Q: The target is a transcriptional regulator from Nocardia tengchongensis: MPSPFARRLNTLFDQWEHRQGRSLSNADFCRQLAARGHPVSKPYLSQLRYGRRANPAPVLASAMAEFFGMERDHFSHPSAPDAPDPATLATQFSTPGLRRLVATATGLSTESLDLLADIAARLRRSEDLPPDDRSAQP

The starting binder is a nanobody: QVQLVESGGGLVQPGGSLRLSCVASGFTLIFDSVNWFRQAPGKEREFVAGVSILGARTYYADSVKGRFTVSRDDAKNTVYLQMNSLKPEDTGVYYCKRNSLFDGEPLWGQGTQVTVSS

The two are predicted to dock like this:
């Protein structure tokens, strides 16, 4: 499961390219952090960015935030809950079958969408998955 | 095997247009950002234009704003760079680069040559 830290860090790498007009390699980033007193190996950075490791030491997270010009506690803030971020949406649509379902369902009537939701709810129960959002309503 | 392949480059006169394509195989682009870079002879690779995941935002270098448009076609797993009003300064090899939100290893295409000359 990709961690929120990984997607937030990868977003900063992408934004840096737009701002600076050139790419930022893992090797360059590791050199920059080491020069600031925070040595990080390329394999460890890769694991952080792939989401196989999460929650780096607070001093390291602060150093990364400062490099990108963010507040030192940037990675300690929860994401704003008022809109889904692009990384969450990307995770939801990573499965080819799910993308195909969304594409096929676009334009269906409300009644047809309700029927699809009911079918999905039945499948979730048969697979021992948690109830969907509709089951939490009165 | 995952890869990006650029196409659509060529020789064009100043003021002309080209449309570049960046086709992904082995993975789905819809959940990645794609940035276009270019490299003129003797110069470093520079950012040109980019499109975020799901196409939510587009970005342009100042030198190409108003002339270039980046777009994506998720059904074809392809990102396009429409280049209008081309100038000799736009000459170079154009690369697409995929940045993943879930993998810090970038993926580059092999590049396509664009030459703008009289």
């Amino acid at each position: 499961m990709p961690s929120p830290f990984a997607r937030r860090l990868n977003t900063l790498f992408d934004q840096w390219e737009h701002r600076q007009g050139r790419s930022l390699s893992n090797a360059d980033f590791c050199r920059q952090l080491a020069a600031r007193g925070h040595p990080v190996s390329k394999p460890y950075l890769s694991q952080l960015r792939y989401g196989r490791r999460a929650n780096p030491a607070p001093v390291l997270a602060s150093a990364m935030a400062e490099f990108f010009g963010m507040e030192r506690d940037h990675f300690s803030h929860p994401s704003a809950p008022d809109a889904p971020d692009p990384a969450t949406l990307a995770t939801q649509f990573s499965t080819p079958g799910l993308r195909r379902l969304v594409a096929t369902a676009t334009g269906l009537s409300t009644e047809s969408l309700d029927l699809l939701a009911d079918i999905a709810a039945r499948l979730r129960r048969s697979e021992d998955l948690p109830p969907d959002d509709r089951s939490a309503q009165p | 095997q995952v890869q990006l392949v650029e196409s659509g480059g060529g020789l064009v006169q100043p003021g002309g247009s080209l449309r570049l394509s960046c086709v992904a195989s082995g993975f789905t682009l819809i959940f990645d950002s794609v940035n276009w870079f270019r490299q003129a002879p003797g110069k470093e690779r520079e950012f040109v234009a980019g499109v975020s995941i799901l196409g939510a935002r587009t970005y342009y270098a100042d030198s190409v704003k108003g002339r270039f448009t980046v777009s994506r076609d998720d059904a074809k797993n392809t990102v396009y760079l429409q280049m209008n009003s081309l100038k000799p300064e736009d000459t170079g090899v154009y690369y697409c680069k995929r940045n993943s939100l879930f993998d810090g290893e970038p993926l580059w295409g092999q590049g396509t040559q664009v030459t703008v000359s009289s």

Where do they meet?

A: On a largely helical surface, though every structure and outcome here is predicted rather than measured. With each chain numbered sequentially, binder Ser33, Asn35 and Asn99 hydrogen-bond to target Asp14. Both asparagines also bond to target Glu17, which forms a salt bridge with binder Lys97. Framework residues Phe37, Phe47 and Trp108 cover parts of the target from Glu17 to Ser23, while CDR3 reaches target Pro2, Asn10, Arg49 and Tyr50.

Q: Suppose I53W is introduced into CDR2. What happens to binding?

A: It is predicted to improve, and this candidate becomes the working design. Binder Ile53 rests against target Ala90, whereas tryptophan lies against Leu89 in a shifted pose. Its broad ring may cover this hydrophobic patch better. Binder Leu101 also gains contact with target Arg7, while Lys97 loses its packing against target Glu17.

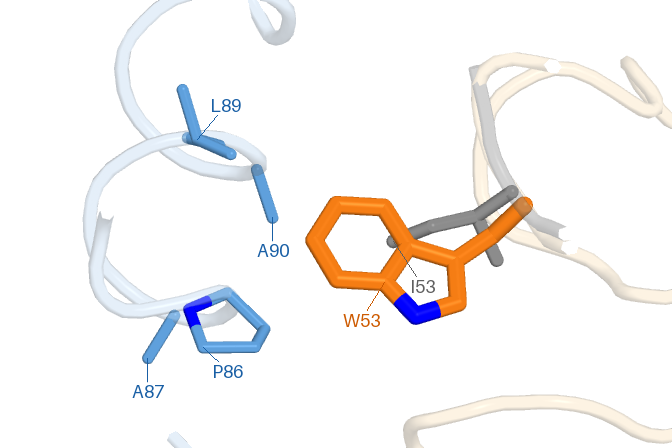
I53W near target Leu89 and Ala90, with the old side chain gray, the new one orange and target residues blue. Only one of the repeated predictions is pictured each time, with dashes for its possible hydrogen bonds; the description keeps to bonds found in a majority of the models.

Q: If we swap in F31L/S33A/N99R, does the binder hold on any differently?

A: Yes, its predicted hold is far weaker, with no reliable pose. Binder Phe31 has no stable contact in the working design, but Ser33 bonds to target Asp14, and Asn99 to Asp14 and Glu17. Alanine lacks the hydroxyl, and arginine may be too long despite its complementary charge.

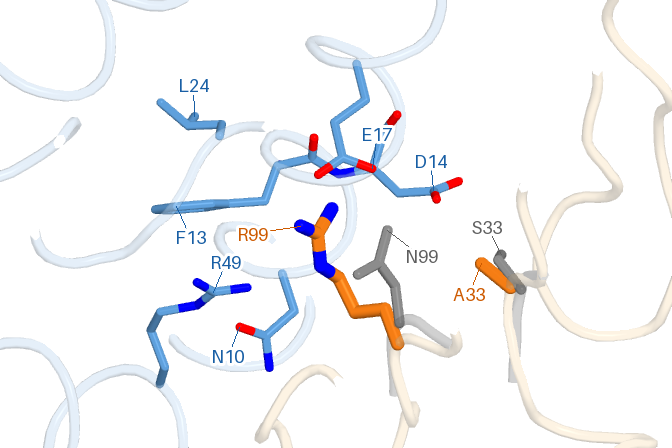
N99R and S33A overlaid on the earlier pose, near target Asp14 and Glu17.

Q: Does W53K/L54D/N99D make it bind better?

A: No, it is predicted to bind much worse and cannot be placed with confidence. Binder Trp53 and Leu54 both touch target Leu89, and Leu54 also meets Phe93, so two charges land on a greasy patch. Binder Asp99 would also face the target's acidic Asp14 and Glu17. Either mismatch could be responsible.

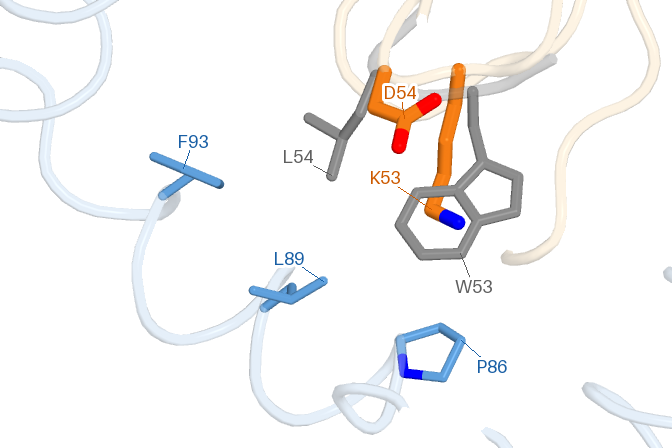
L54D and W53K overlaid on the earlier pose, near target Leu89 and Phe93.

Q: What would F31N/L101F do to binding?

A: It would be expected to weaken greatly, leaving no dependable pose. Binder Leu101 lies against target Arg7 and bonds through its backbone to Asn10. A rigid ring might displace that backbone, though the polar substitution at 31 could also contribute.

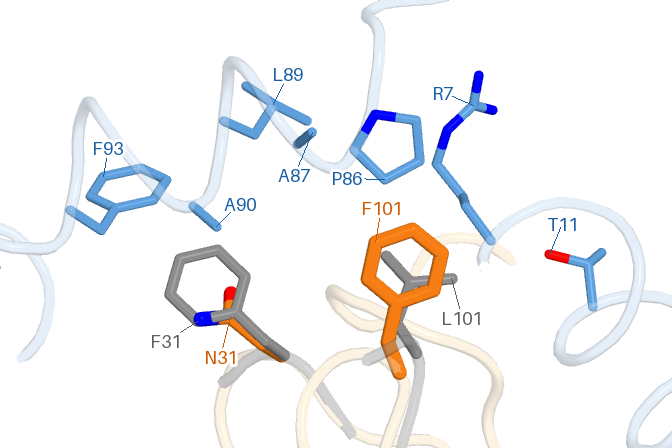
L101F and F31N overlaid on the earlier pose, near target Arg7, Thr11 and Phe93.

Q: With F31L/L101I/G104Y swapped in, does the hold change?

A: Yes, the modelled hold drops sharply, and the placement is uncertain. Binder Gly104 only grazes target Asn10, Asn26 and Arg49, but glycine permits backbone shapes that tyrosine resists. That, or isoleucine's branching at 101, might distort CDR3.

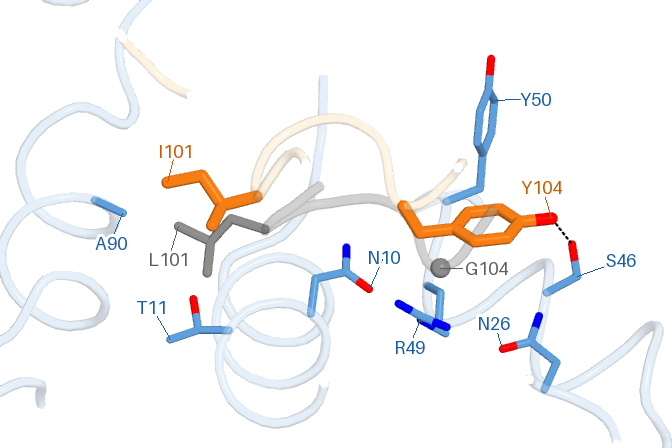
G104Y and L101I near target Asn10, Arg49 and Tyr50.

Q: Does N35L improve binding?

A: No, predicted binding is far worse, with no credible pose. Binder Asn35 in CDR1 hydrogen-bonds to target Asp14, Glu17 and His18. Leucine is similar in size but its side chain makes no such bonds, suggesting that this position needs polarity.

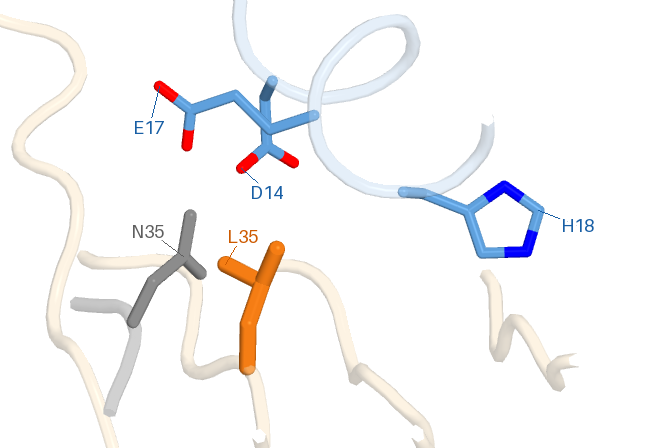
N35L near target Asp14, Glu17 and His18.

Q: Suppose F31V/L101D/D103V goes in. What happens?

A: Computed binding falls steeply, and no clear pose emerges. Binder Leu101 rests on target Arg7, and Asp103 on target Tyr50. Aspartate at 101 could in principle pair with the arginine, but any benefit seems outweighed, perhaps by disturbed CDR3 packing.

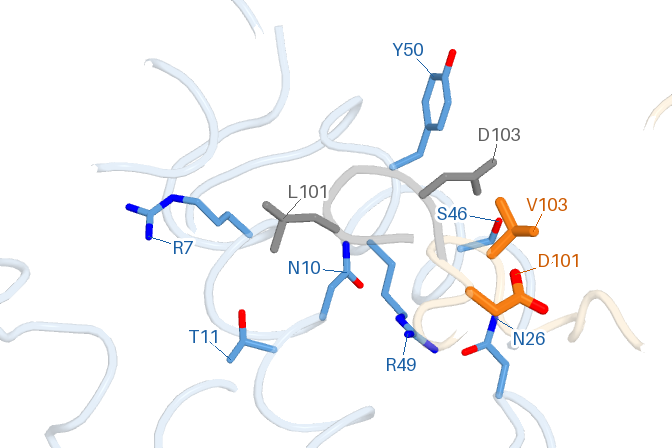
L101D and D103V overlaid on the earlier pose, near target Arg7 and Tyr50.

Q: If we swap in S33N/A56I/F102Y, does it hold on differently?

A: Yes, it is predicted to hold far better, and all three substitutions join the working design. Binder Asn33 keeps the hydrogen bond to target Asp14 and adds packing against it. Where binder Phe102 meets only target Pro2, tyrosine also reaches target Arg7 and Arg99 and bonds to the backbone of Ala90.

As the pose shifts, binder Phe31 meets target Val102, and binder Asn99 packs against Asp14. Binder position 56 has no stable contact before or after, so 33 and 102 look the likelier contributors, though neither is tested alone.

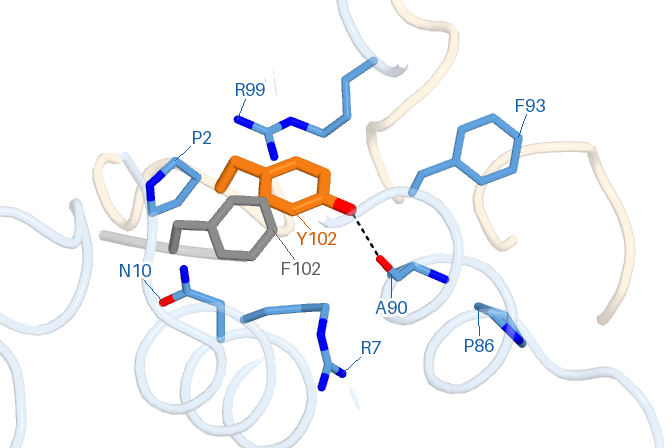
F102Y near target Pro2, Arg7, Ala90 and Arg99.

Q: Does N99H make it bind better?

A: No, expected binding is much worse. Histidine keeps the bond to target Glu17 and lies against Phe13 and Asp14, but loses the hydrogen bond to Asp14. The pose moves, with binder Lys97 bonding to target Ser23 and Phe31 leaving target Val102. The new contacts apparently cannot replace asparagine's bonds to both acids.

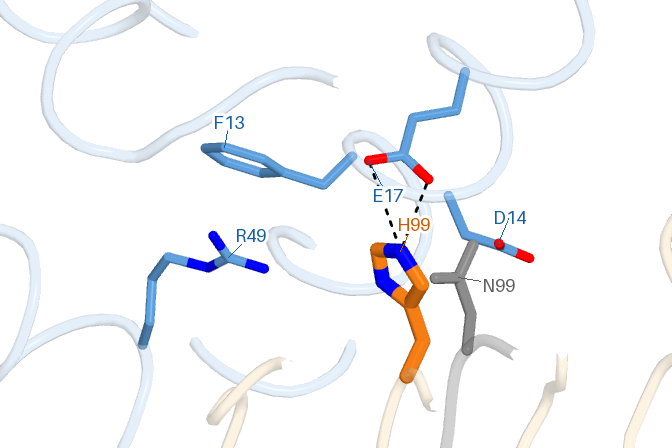
N99H near target Phe13, Asp14 and Glu17.

Q: What would happen with G104I?

A: Binding is predicted to weaken a great deal. In the working design, binder Gly104 makes a backbone hydrogen bond to target Arg49. Isoleucine loses it and merely brushes target Tyr50, while the shifted pose separates binder Phe31 from target Val102. A branched side chain may keep the loop from approaching closely.

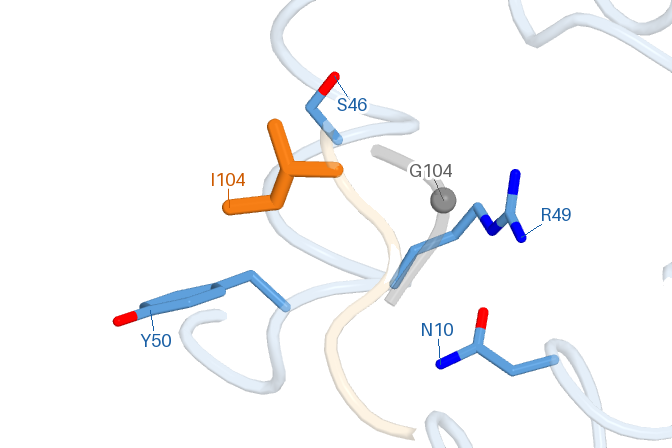
G104I near target Arg49 and Tyr50.

Q: Does swapping in N33T/L54F/N99R alter the hold?

A: Yes, the computed hold is far poorer, with no trustworthy placement. Binder Leu54 now has no consistent contact, but Asn33 and Asn99 both bond to and pack against target Asp14. Shortening one and lengthening the other plausibly breaks that network.

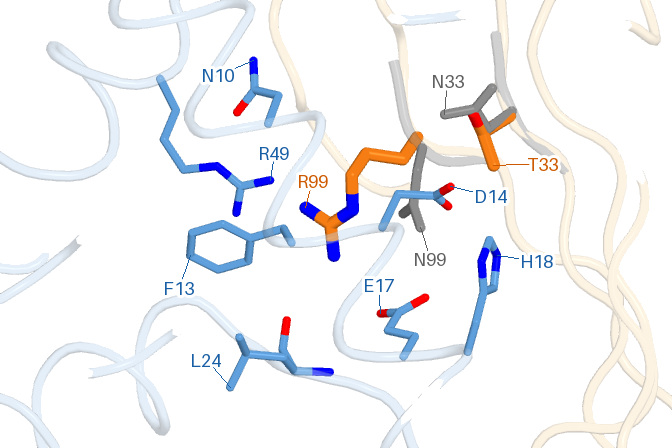
N99R and N33T overlaid on the earlier pose, near target Asp14 and Glu17.

Q: Is binding any better with I30V/N99L?

A: No, it is predicted to be far worse, and the pose is unresolved. Binder Ile30 only skims target Val102 and Thr106. Suspicion therefore falls on leucine at 99, whose side chain cannot hydrogen-bond to target Asp14 or Glu17.

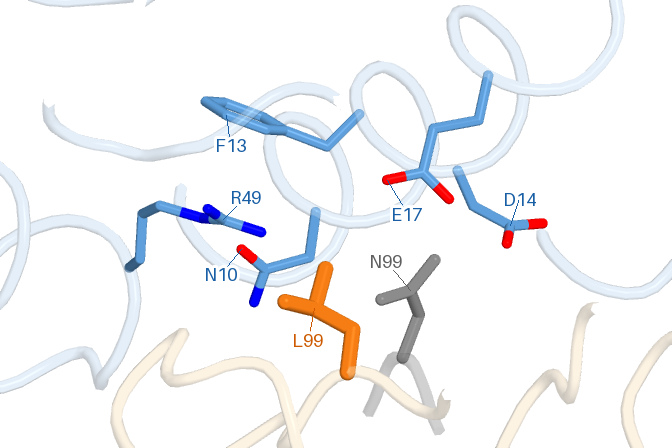
N99L overlaid on the earlier pose, near target Asp14 and Glu17.

Q: Suppose the binder takes R57H/L101Y/Y102M. What follows?

A: Predicted binding is much weaker. Binder Leu101 touches target Thr11 and bonds through its backbone to Asn10, and tyrosine trades both for contact with Arg7. Methionine at 102 keeps only target Pro2, losing Arg7, Arg99 and the Ala90 bond. The pose shifts, and binder Phe31 leaves target Val102. Binder position 57 has no lasting contact either way, so the CDR3 losses seem the likelier cause.

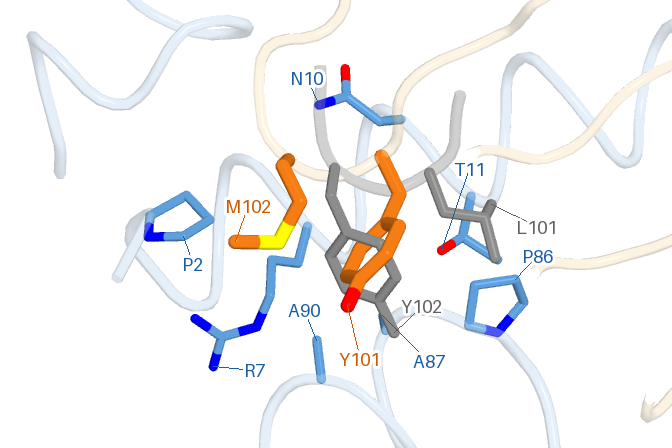
Y102M and L101Y near target Pro2, Arg7, Asn10 and Ala90.

Q: If we swap in T28V/N99Q, is the hold different?

A: Yes, it is expected to loosen greatly. Binder Val28 settles against target Ala103, which threonine only grazes. Glutamine at 99 loses the bonds to target Asp14 and Glu17 and scarcely reaches Asn10 and Arg49. It carries the same amide as asparagine, so one extra carbon may be enough to spoil the geometry.

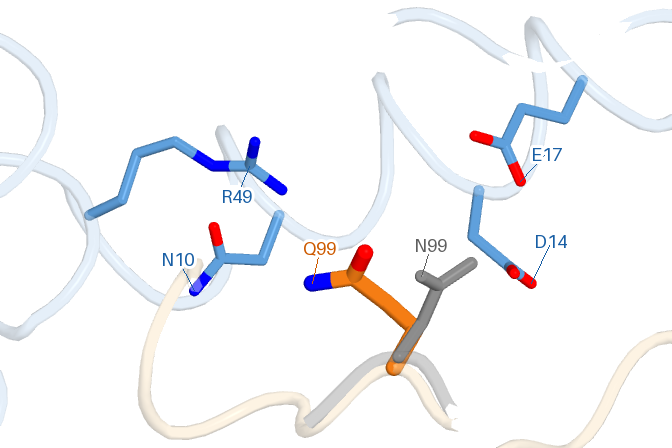
N99Q near target Asn10, Asp14, Glu17 and Arg49.

Q: Does N99K strengthen binding?

A: No, predicted binding is far worse, without a convincing pose. Lysine's charge complements target Asp14 and Glu17, yet it cannot stand in for the asparagine that bonds to both. Fit seems to matter more here than charge.

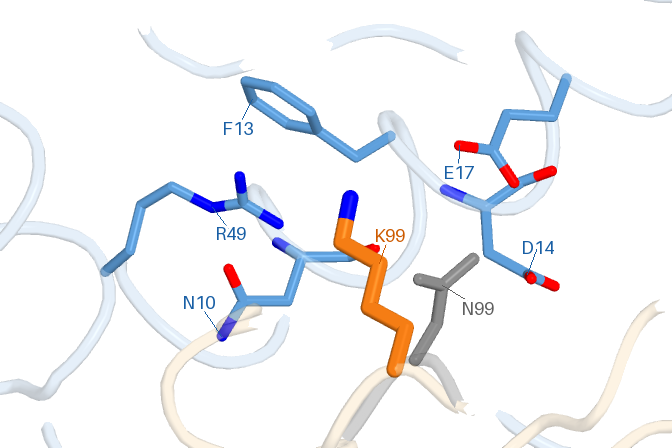
N99K overlaid on the earlier pose, near target Asp14 and Glu17.

Q: Suppose I30R/S52D is introduced. What happens to binding?

A: It is expected to improve, and this candidate becomes the working design. Binder position 30 goes from grazing target Val102 and Thr106 to grazing Ala90, and 52 has no stable contact before or after, so their own contacts do not explain the gain. The pose shifts, bringing binder Ile56 against target Arg100 and taking Phe31 off target Val102.

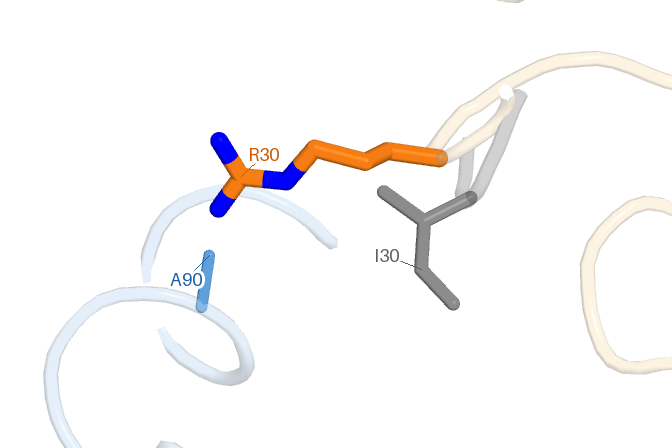
I30R near target Ala90, with the old binder overlaid on the new pose.

Q: Which design comes out best overall?

A: The one carrying I30R/S33N/S52D/I53W/A56I/F102Y. It is predicted to bind far better than the start, with a confidently modelled interface.

Its sequence is: QVQLVESGGGLVQPGGSLRLSCVASGFTLRFDNVNWFRQAPGKEREFVAGVDWLGIRTYYADSVKGRFTVSRDDAKNTVYLQMNSLKPEDTGVYYCKRNSLYDGEPLWGQGTQVTVSS

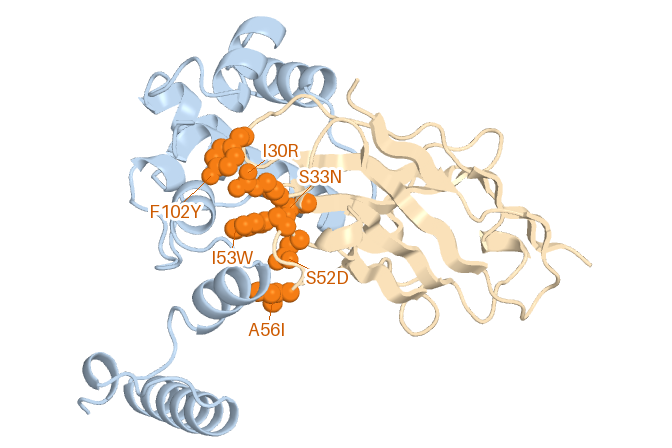
The final complex, with the target pale blue, the binder pale orange and side chains that differ from the start as orange spheres.

Q: So what does this target want from a binder?

A: The predictions favor compact, neutral hydrogen-bonding side chains around target Asp14, Glu17 and His18, supplied by binder Asn33, Asn35 and Asn99, with Lys97 pairing with Glu17.

Around that polar center, they favor aromatic and hydrophobic packing. In the final pose, binder Phe31 and Trp53 together cover target Pro86, Leu89 and Ala90, while Tyr102 meets target Pro2, Arg7 and Pro86. Binder Leu101 and Gly104 make backbone bonds to target Asn10 and Arg49, respectively. Framework Phe37, Phe47 and Trp108 keep their starting contacts, though no candidate tests them.

The predictions argue most directly against leucine at binder position 35, histidine or lysine at 99, and isoleucine at 104. Every candidate replacing Asn99 or Leu101 fares far worse, although 101 never changes alone. Charges facing target Leu89 also look unfavorable, on the evidence of one combined candidate. Beside the target's acidic pair, the predictions favor a well-fitted asparagine over a long, positively charged replacement.